# Side-chain replacements in a nanobody against a SWIM-type domain-containing protein

Target, a SWIM-type domain-containing protein (possibly a single domain of it): MQEKLKKAKKLVREGKVKIDLISRARIYFQVEGESEVHTVILDRERNRWSCDCAYFALKEKECSHILAAKIFLKKNLRK

Starting nanobody (numbered sequentially, not by an antibody scheme): EVQLVESGGGVVQPGGSLRLSCVASRIDLSSLMVAWYRQTPGNQRDWLATININGRPFYADSVKGRFTVSRDNAKNTVYLQMNSLRPEDTALYYCRDLLNGYWGQGTLVTVSS

Predicted structure:
Amino acid sequence: MQEKLKKAKKLVREGKVKIDLISRARIYFQVEGESEVHTVILDRERNRWSCDCAYFALKEKECSHILAAKIFLKKNLRK
Amino acid sequence: EVQLVESGGGVVQPGGSLRLSCVASRIDLSSLMVAWYRQTPGNQRDWLATININGRPFYADSVKGRFTVSRDNAKNTVYLQMNSLRPEDTALYYCRDLLNGYWGQGTLVTVSS
């Protein structure tokens, strides 16, 4: 858990999180991992996060990519 | 209600090929990330491949080079092309909508001589 947070914070600090598209229903992120770029999606209507990485597919839990996107979004939210 | 239906399973000899289909209803697959899994009795499901909304595929090491995931948005279908099949590929194969968490019912693939 703490290791996941450290990885996520590092991704944000290194500028590896970008918002690709915002719609009323969804926010699409690109998160650069160590070897591949992953897509993270926030379904705003259900408040549901998903990622195309193996961890998310296997564990069905928040991966470091999702956590990085959450941190990034929180830092960049404006009123 | 979103429904995912797998098809294309069957019996095939080692070295053979099969193409599985995952058809979605009541939701546009072009806006989803879809993953393929397989399961044998008594074991956890194994992740095989994912295709994201822009068509970029990801593969587990165990199937890389043999399996190809693709999508045809006009048919609202995601495919898993399975080549060079081996007896250990025998399993029930599932697709899953990673965005919403829905599962298909599965299609059986049997590889035996």

All structures and binding effects described here were predicted by computation, not measured in a laboratory.

## 1. p.Thr50Gly

The way I see it, p.Thr50Gly was a large predicted loss for binding. Thr50, in the binder's CDR2, had rested against Asp52 in a target loop, and the mutant could not be placed reliably on the target. Glycine removes the side chain and frees the backbone, either of which may have unsettled this contact. The starting design was kept.

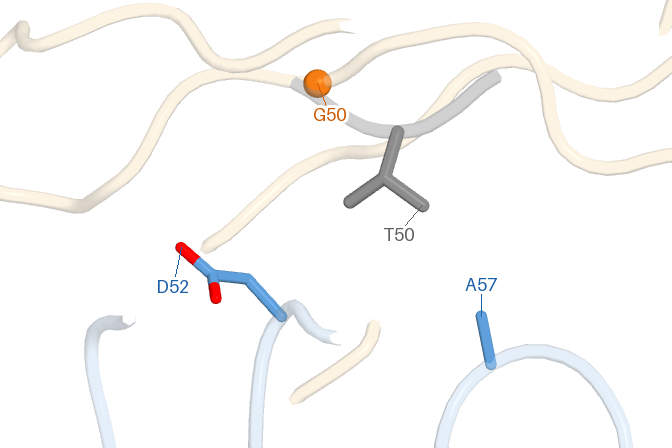
The p.Thr50Gly site near target Asp52 and Ala57, with the old side chain in gray, the new in orange and target residues in blue. Only one of the repeated predictions is pictured each time, with dashes for its possible hydrogen bonds; the discussion ignores those that don't recur across predictions.

## 2. p.Gly101Arg

The binder with p.Gly101Arg was a stronger predicted hit than the starting design. In CDR3, Gly101 had only grazed target Arg48. Arginine lay against target Arg48, Phe56 and Glu60 and hydrogen-bonded to the backbone of target Trp49, while binder Leu99 shifted from target Ile41 toward Asp43 and Arg48. The added reach apparently outweighed having two positive charges close together. This mutant became the best design so far.

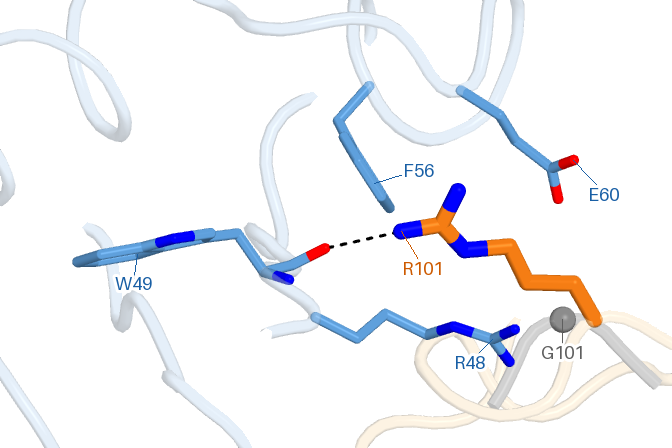
The p.Gly101Arg replacement with target Arg48, Trp49, Phe56 and Glu60.

## 3. p.Ser31Leu

Judged against the best design so far, the p.Ser31Leu mutant's predicted hold was neither firmer nor looser. Ser31, in CDR1, had hydrogen-bonded to target Arg26 through both backbone and side chain. Leucine has no hydroxyl and kept only the backbone bond, which suggested that the hydroxyl was dispensable. The replacement was not adopted.

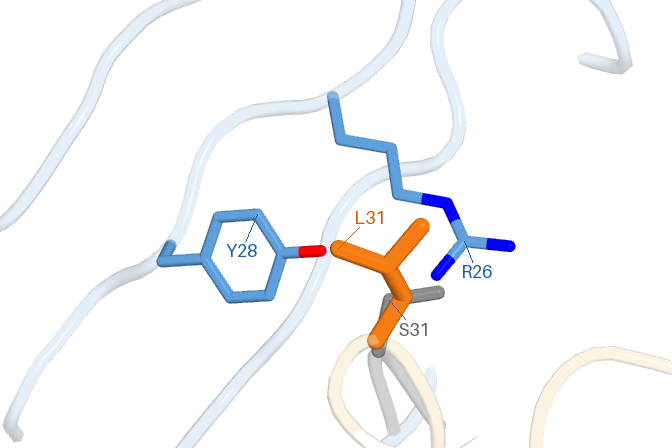
The p.Ser31Leu replacement with target Arg26 and Tyr28.

## 4. p.Asn52Tyr

As I read it, p.Asn52Tyr was a heavy loss for predicted binding. The binder's Asn52, in CDR2, had hydrogen-bonded to target Thr39 and Asp52. With tyrosine, no dependable complex emerged. A small amide can bridge nearby polar groups, whereas the long ring probably did not fit between them. Asparagine stayed.

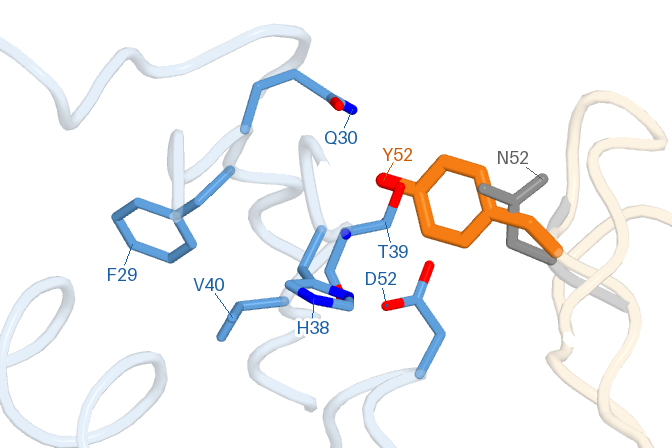
The p.Asn52Tyr mutant laid onto the earlier design's pose, with target residues including His38, Thr39 and Asp52.

## 5. p.Arg96Pro

The binder with p.Arg96Pro was a weaker predicted hit than the best design so far. Arg96, in CDR3, had formed a salt bridge with Glu60 in a target loop; proline made no lasting contact. Binder Arg101 took over the bridge but left target Trp49 and Phe56, seemingly a poor exchange. The mutant was dropped.

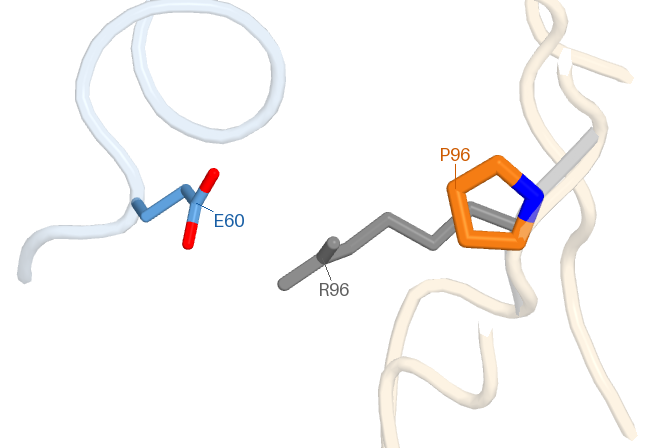
The p.Arg96Pro replacement with target Glu60.

## 6. p.Leu32Ala

Compared with the best design so far, the p.Leu32Ala mutant had about the same modelled hold. Leu32, in CDR1, had merely brushed target Arg26, and alanine had no stable partner, so the position seemed peripheral. Binder Ser31 lost its side-chain bond to Arg26, and binder Arg101 left target Trp49 and Phe56, at no evident cost. Leucine was retained.

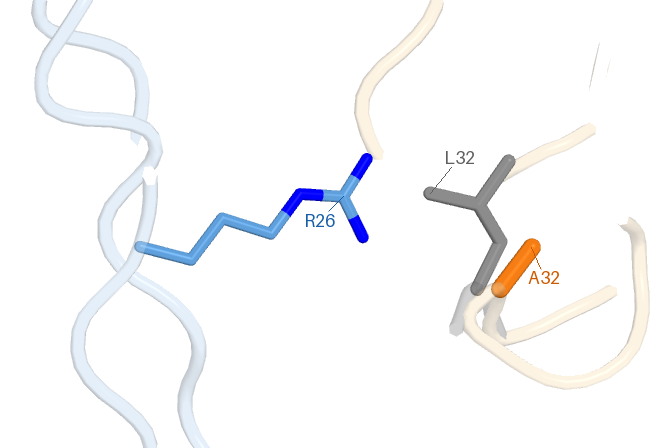
The p.Leu32Ala replacement with target Arg26.

## 7. p.Arg96Tyr

To my eye, p.Arg96Tyr was a non-event for predicted binding. Tyrosine traded the salt bridge with target Glu60 for a hydrogen bond and close contact with the same residue. Binder Leu98 and Arg101 gained hydrogen bonds to target Ser50, while binder Met33 slipped off Ser50 and Cys51. A long, neutral hydrogen-bond donor could apparently stand in for the positive charge, but arginine remained.

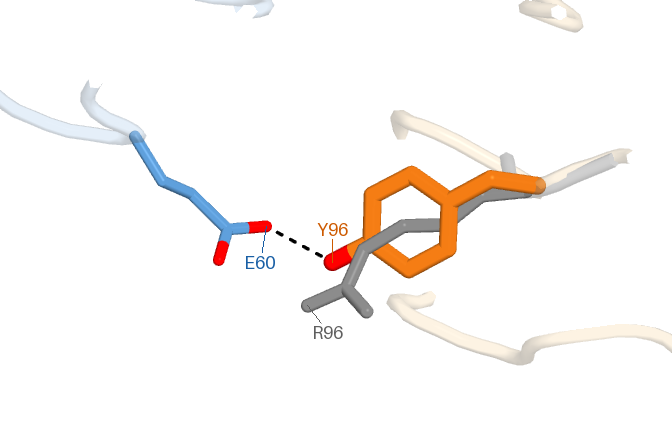
The p.Arg96Tyr replacement with target Glu60.

## 8. p.Arg96Thr

The p.Arg96Thr binder came out as a weaker predicted hit than the best design so far. Threonine has a hydroxyl, as tyrosine does, but was presumably too short to reach target Glu60 and found no regular partner. Binder Arg101 again picked up the salt bridge, exchanging its earlier contacts with target Trp49 and Phe56 for a bond to the Phe56 backbone. The replacement was discarded.

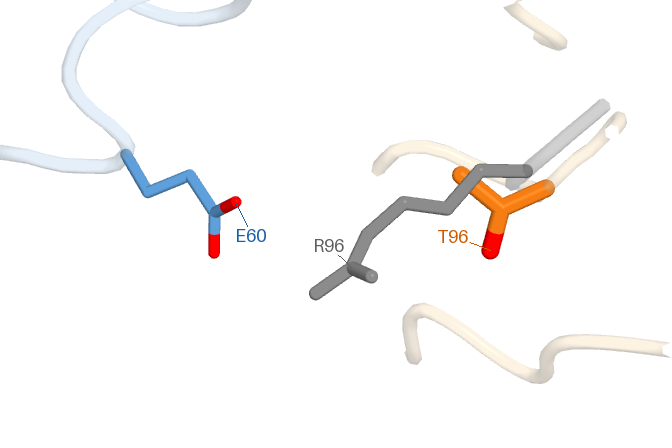
The p.Arg96Thr replacement with target Glu60.

## 9. p.Arg96Leu

Judged against the best design so far, the p.Arg96Leu mutant's predicted hold was looser. Leucine offers a carboxylate no hydrogen bond, and it lost touch with target Glu60. Binder Arg101 once more turned to Glu60 at the expense of target Trp49 and Phe56. Together, these mutants suggested that binder position 96 needed both reach and a polar tip. Arg96 stayed.

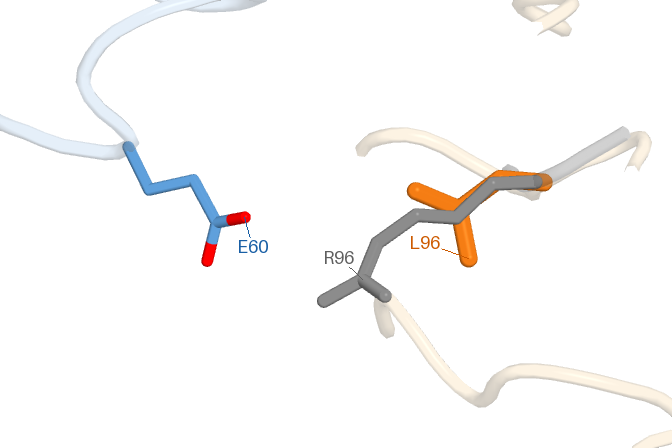
The p.Arg96Leu replacement with target Glu60.

## 10. p.Leu99Gln

The way I see it, p.Leu99Gln was a predicted loss for binding. Leu99, in CDR3, had lain against target Asp43, Arg48 and Ser50, with a backbone hydrogen bond to Arg48. Glutamine only skimmed this surface, and binder Arg101 came away from target Phe56 and Glu60. A polar amide may have favored water over the target here, so far as the contacts showed. Leucine was kept.

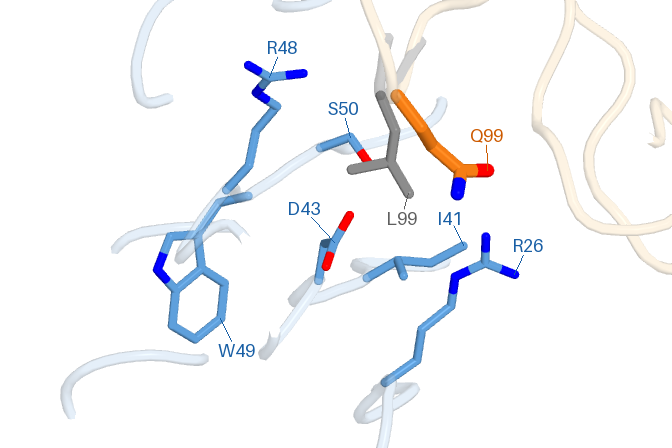
The p.Leu99Gln replacement with target residues including Ile41, Asp43, Arg48 and Ser50.

## 11. p.Leu98Ile

The binder with p.Leu98Ile was a far weaker predicted hit than the best design so far. Leu98, in CDR3, had leaned on Phe56 in a target helix, and the mutant yielded no trustworthy binding arrangement. Isoleucine is similarly hydrophobic but branches closer to the backbone, so shape was the likely problem. It was not carried forward.

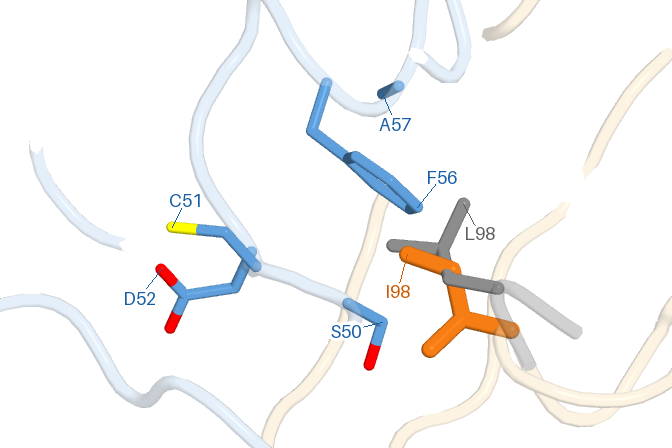
The p.Leu98Ile replacement with target residues including Ser50, Phe56 and Ala57.

## 12. p.Phe58Leu

Set beside the best design so far, the p.Phe58Leu mutant had a looser modelled hold. The ring of Phe58, in CDR2, had covered target Glu36, His38 and Asp52. Leucine still met the acidic residues but missed His38, and binder Asn52 sat less snugly against target Asp52. A broad, flat face seemed to suit this patch better, and phenylalanine remained.

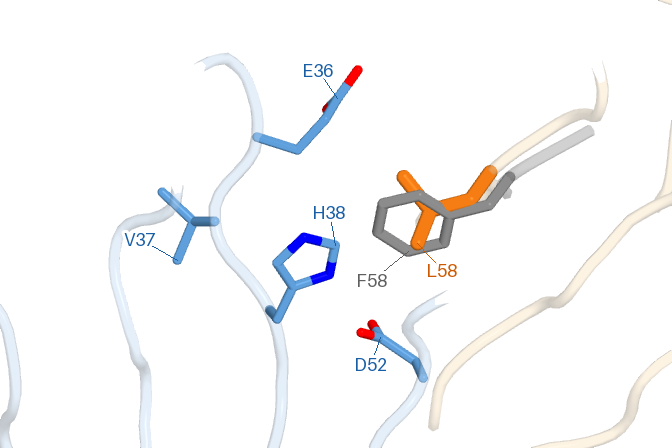
The p.Phe58Leu replacement with target Glu36, Val37, His38 and Asp52.

## 13. p.Phe58Glu

In my reading, p.Phe58Glu was a large predicted loss for binding. The mutant had no reliable position on the target. Besides removing the ring, glutamate would have brought a negative charge close to target Glu36 and Asp52, where repulsion was plausible. The mutant was set aside.

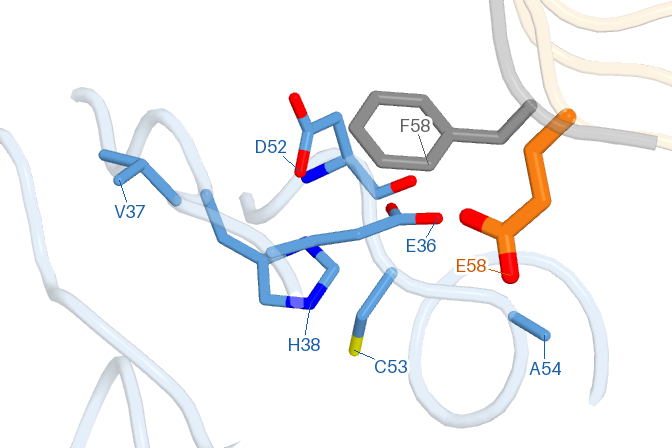
The p.Phe58Glu replacement with target residues including Glu36, His38 and Asp52.

## 14. p.Ser31Asn + p.Leu32Tyr + p.Leu98Asn + p.Arg101Leu

The binder with p.Ser31Asn + p.Leu32Tyr + p.Leu98Asn + p.Arg101Leu was a much weaker predicted hit than the best design so far. No credible complex was obtained. The CDR1 replacements lay near target Arg26, while those in CDR3 made a hydrophobic partner of target Phe56 polar and removed the binder's arginine beside Glu60. The blame could not be apportioned, and none was kept.

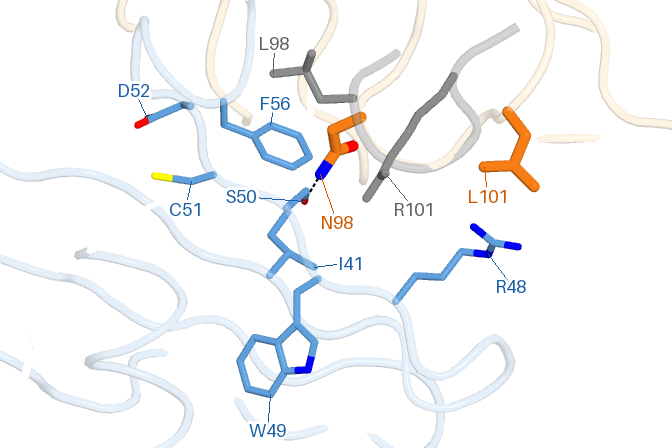
The p.Leu98Asn and p.Arg101Leu replacements with target residues including Arg48, Trp49, Ser50 and Phe56.

## 15. p.Phe58Asn

Judged against the best design so far, the p.Phe58Asn mutant's predicted hold was far looser. Asparagine made only glancing contact with target Glu36, Asp52, Cys53 and Ala54, and none with His38. Since this neutral residue also fared badly, charge need not have been glutamate's only problem; lost nonpolar surface could explain all three replacements here. Phe58 stayed in the binder.

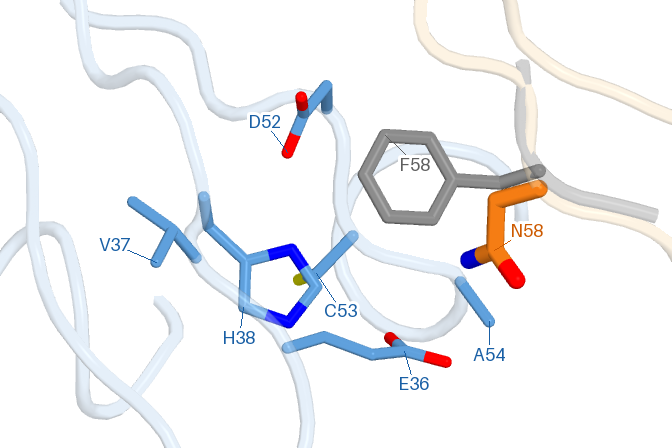
The p.Phe58Asn replacement with target residues including Glu36, His38, Asp52 and Ala54.

## 16. p.Arg56Leu + p.Phe58Trp + p.Arg96Trp + p.Leu98Ile

As I see it, p.Arg56Leu + p.Phe58Trp + p.Arg96Trp + p.Leu98Ile was a severe predicted loss for binding. Binder Arg56, in CDR2, had hydrogen-bonded to the backbone of target Val37, which a leucine side chain cannot do, and the tryptophans added bulk where target His38 and Glu60 had been contacted. The binding arrangement was left uncertain. Because p.Leu98Ile had done as badly alone, the other replacements could not be judged. All were dropped.

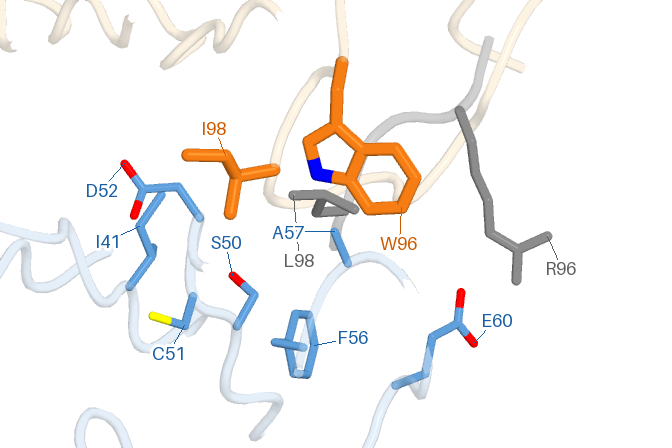
The p.Leu98Ile and p.Arg96Trp replacements with target residues including Ser50, Phe56, Ala57 and Glu60.

## 17. p.Thr50His + p.Arg56Asn + p.Arg96Lys + p.Leu98Phe

The binder with p.Thr50His + p.Arg56Asn + p.Arg96Lys + p.Leu98Phe was a far weaker predicted hit than the best design so far. It could not be positioned with confidence. Rings may have crowded target Asp52 and Phe56, and asparagine may have fallen short of target Val37, although lysine preserved the charge that had paired with Glu60. No single cause was isolated, and the set was discarded.

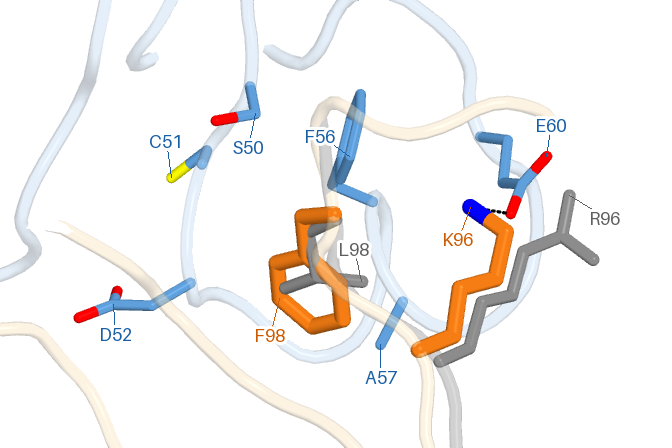
The p.Leu98Phe and p.Arg96Lys replacements with target residues including Phe56, Ala57 and Glu60.

## 18. p.Leu99Ile

Measured against the best design so far, the p.Leu99Ile mutant's predicted hold was firmer. Isoleucine gave up leucine's contacts with target Asp43, Arg48 and Ser50 and settled against target Arg26. Binder Ile53 reached target Ile41, and binder Leu98 and Arg101 hydrogen-bonded to target Ser50, though some contacts with target Arg26, Thr39 and Phe56 were lost elsewhere.

Unlike glutamine, isoleucine kept the position hydrophobic, and its branching may have reseated CDR3. However, the same Ser50 bonds had appeared with p.Arg96Tyr without a net benefit, so the contacts did not fully explain the gain. This mutant became the best design so far.

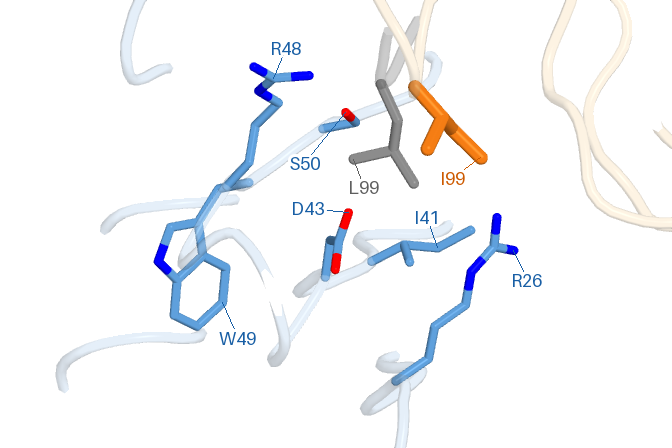
The p.Leu99Ile replacement with target residues including Arg26, Ile41, Arg48 and Ser50.

## 19. p.Met33Phe + p.Gly55Arg + p.Arg56Lys + p.Arg96His

The way I see it, p.Met33Phe + p.Gly55Arg + p.Arg56Lys + p.Arg96His was a predicted gain for binding. In CDR1, Phe33 kept methionine's contacts with target Ile41, Ser50, Cys51 and Asp52, and its broader face also reached Thr39. In CDR2, position 55 had no persistent partner before or after. Binder Arg56 had by now only brushed the target, whereas Lys56 formed a salt bridge with target Glu36 and a hydrogen bond to the Val37 backbone.

In CDR3, His96 held target Glu60 by a hydrogen bond instead of a salt bridge, recalling tyrosine. Binder Leu98 gained contact with target Ala57, and binder Ile99 moved from target Arg26 to Ile41. No replacement could be credited individually, and all four were carried forward.

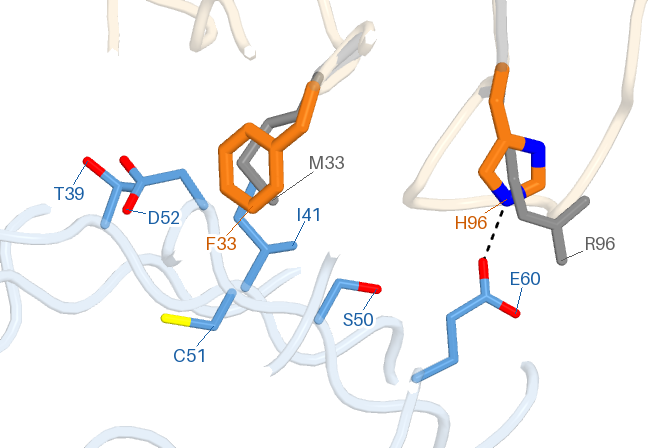
The p.Met33Phe and p.Arg96His replacements with target Thr39, Ile41, Ser50, Cys51, Asp52 and Glu60.

## The final design and what the target wants

The best design overall carried p.Met33Phe + p.Gly55Arg + p.Arg56Lys + p.Arg96His + p.Leu99Ile + p.Gly101Arg. Its interface was modelled with confidence, and its predicted binding was far better than that of the starting design.

Final sequence: EVQLVESGGGVVQPGGSLRLSCVASRIDLSSLFVAWYRQTPGNQRDWLATININRKPFYADSVKGRFTVSRDNAKNTVYLQMNSLRPEDTALYYCHDLINRYWGQGTLVTVSS

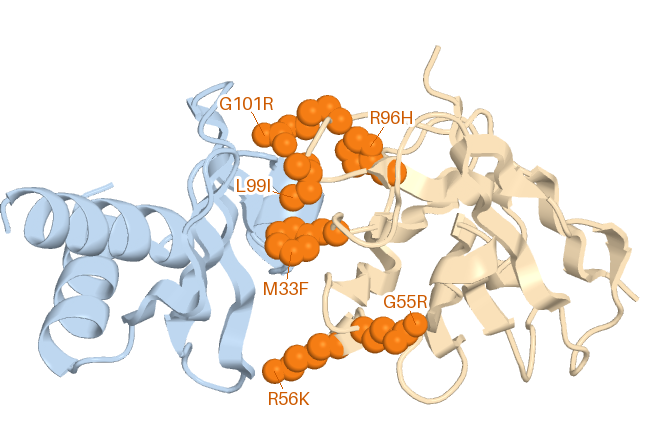
The whole final complex, with the target in pale blue, the binder in pale orange and side chains that differ from the start as orange spheres.

Around target Asp52, the predictions favored compact polar residues in the binder, Thr50 and Asn52, with aromatic Phe58 spreading over target Glu36 and His38. Binder Phe33 covered the adjoining strands and Lys56 paired with target Glu36, although these two were tested only as part of a group.

At the target's helix, the predictions favored leucine at binder position 98, against Phe56 and Ala57. Framework residues Tyr37 and Trp47 also met this helix but were never varied. Binder position 99 did best with hydrophobic isoleucine, which ended up beside target Ile41. Target Glu60 was best served by a side chain at binder position 96 that could reach it and donate a hydrogen bond, with or without a charge. Arginine at binder position 101 was favored over glycine, finally bridging to Glu60 and bonding to target Ser50. Binder positions 31 and 32 tolerated the single replacements tried.

In the binder, the predictions argued against glycine at 50, a bulky ring at 52, smaller or acidic residues at 58, short or purely aliphatic side chains at 96, isoleucine at 98 and glutamine at 99.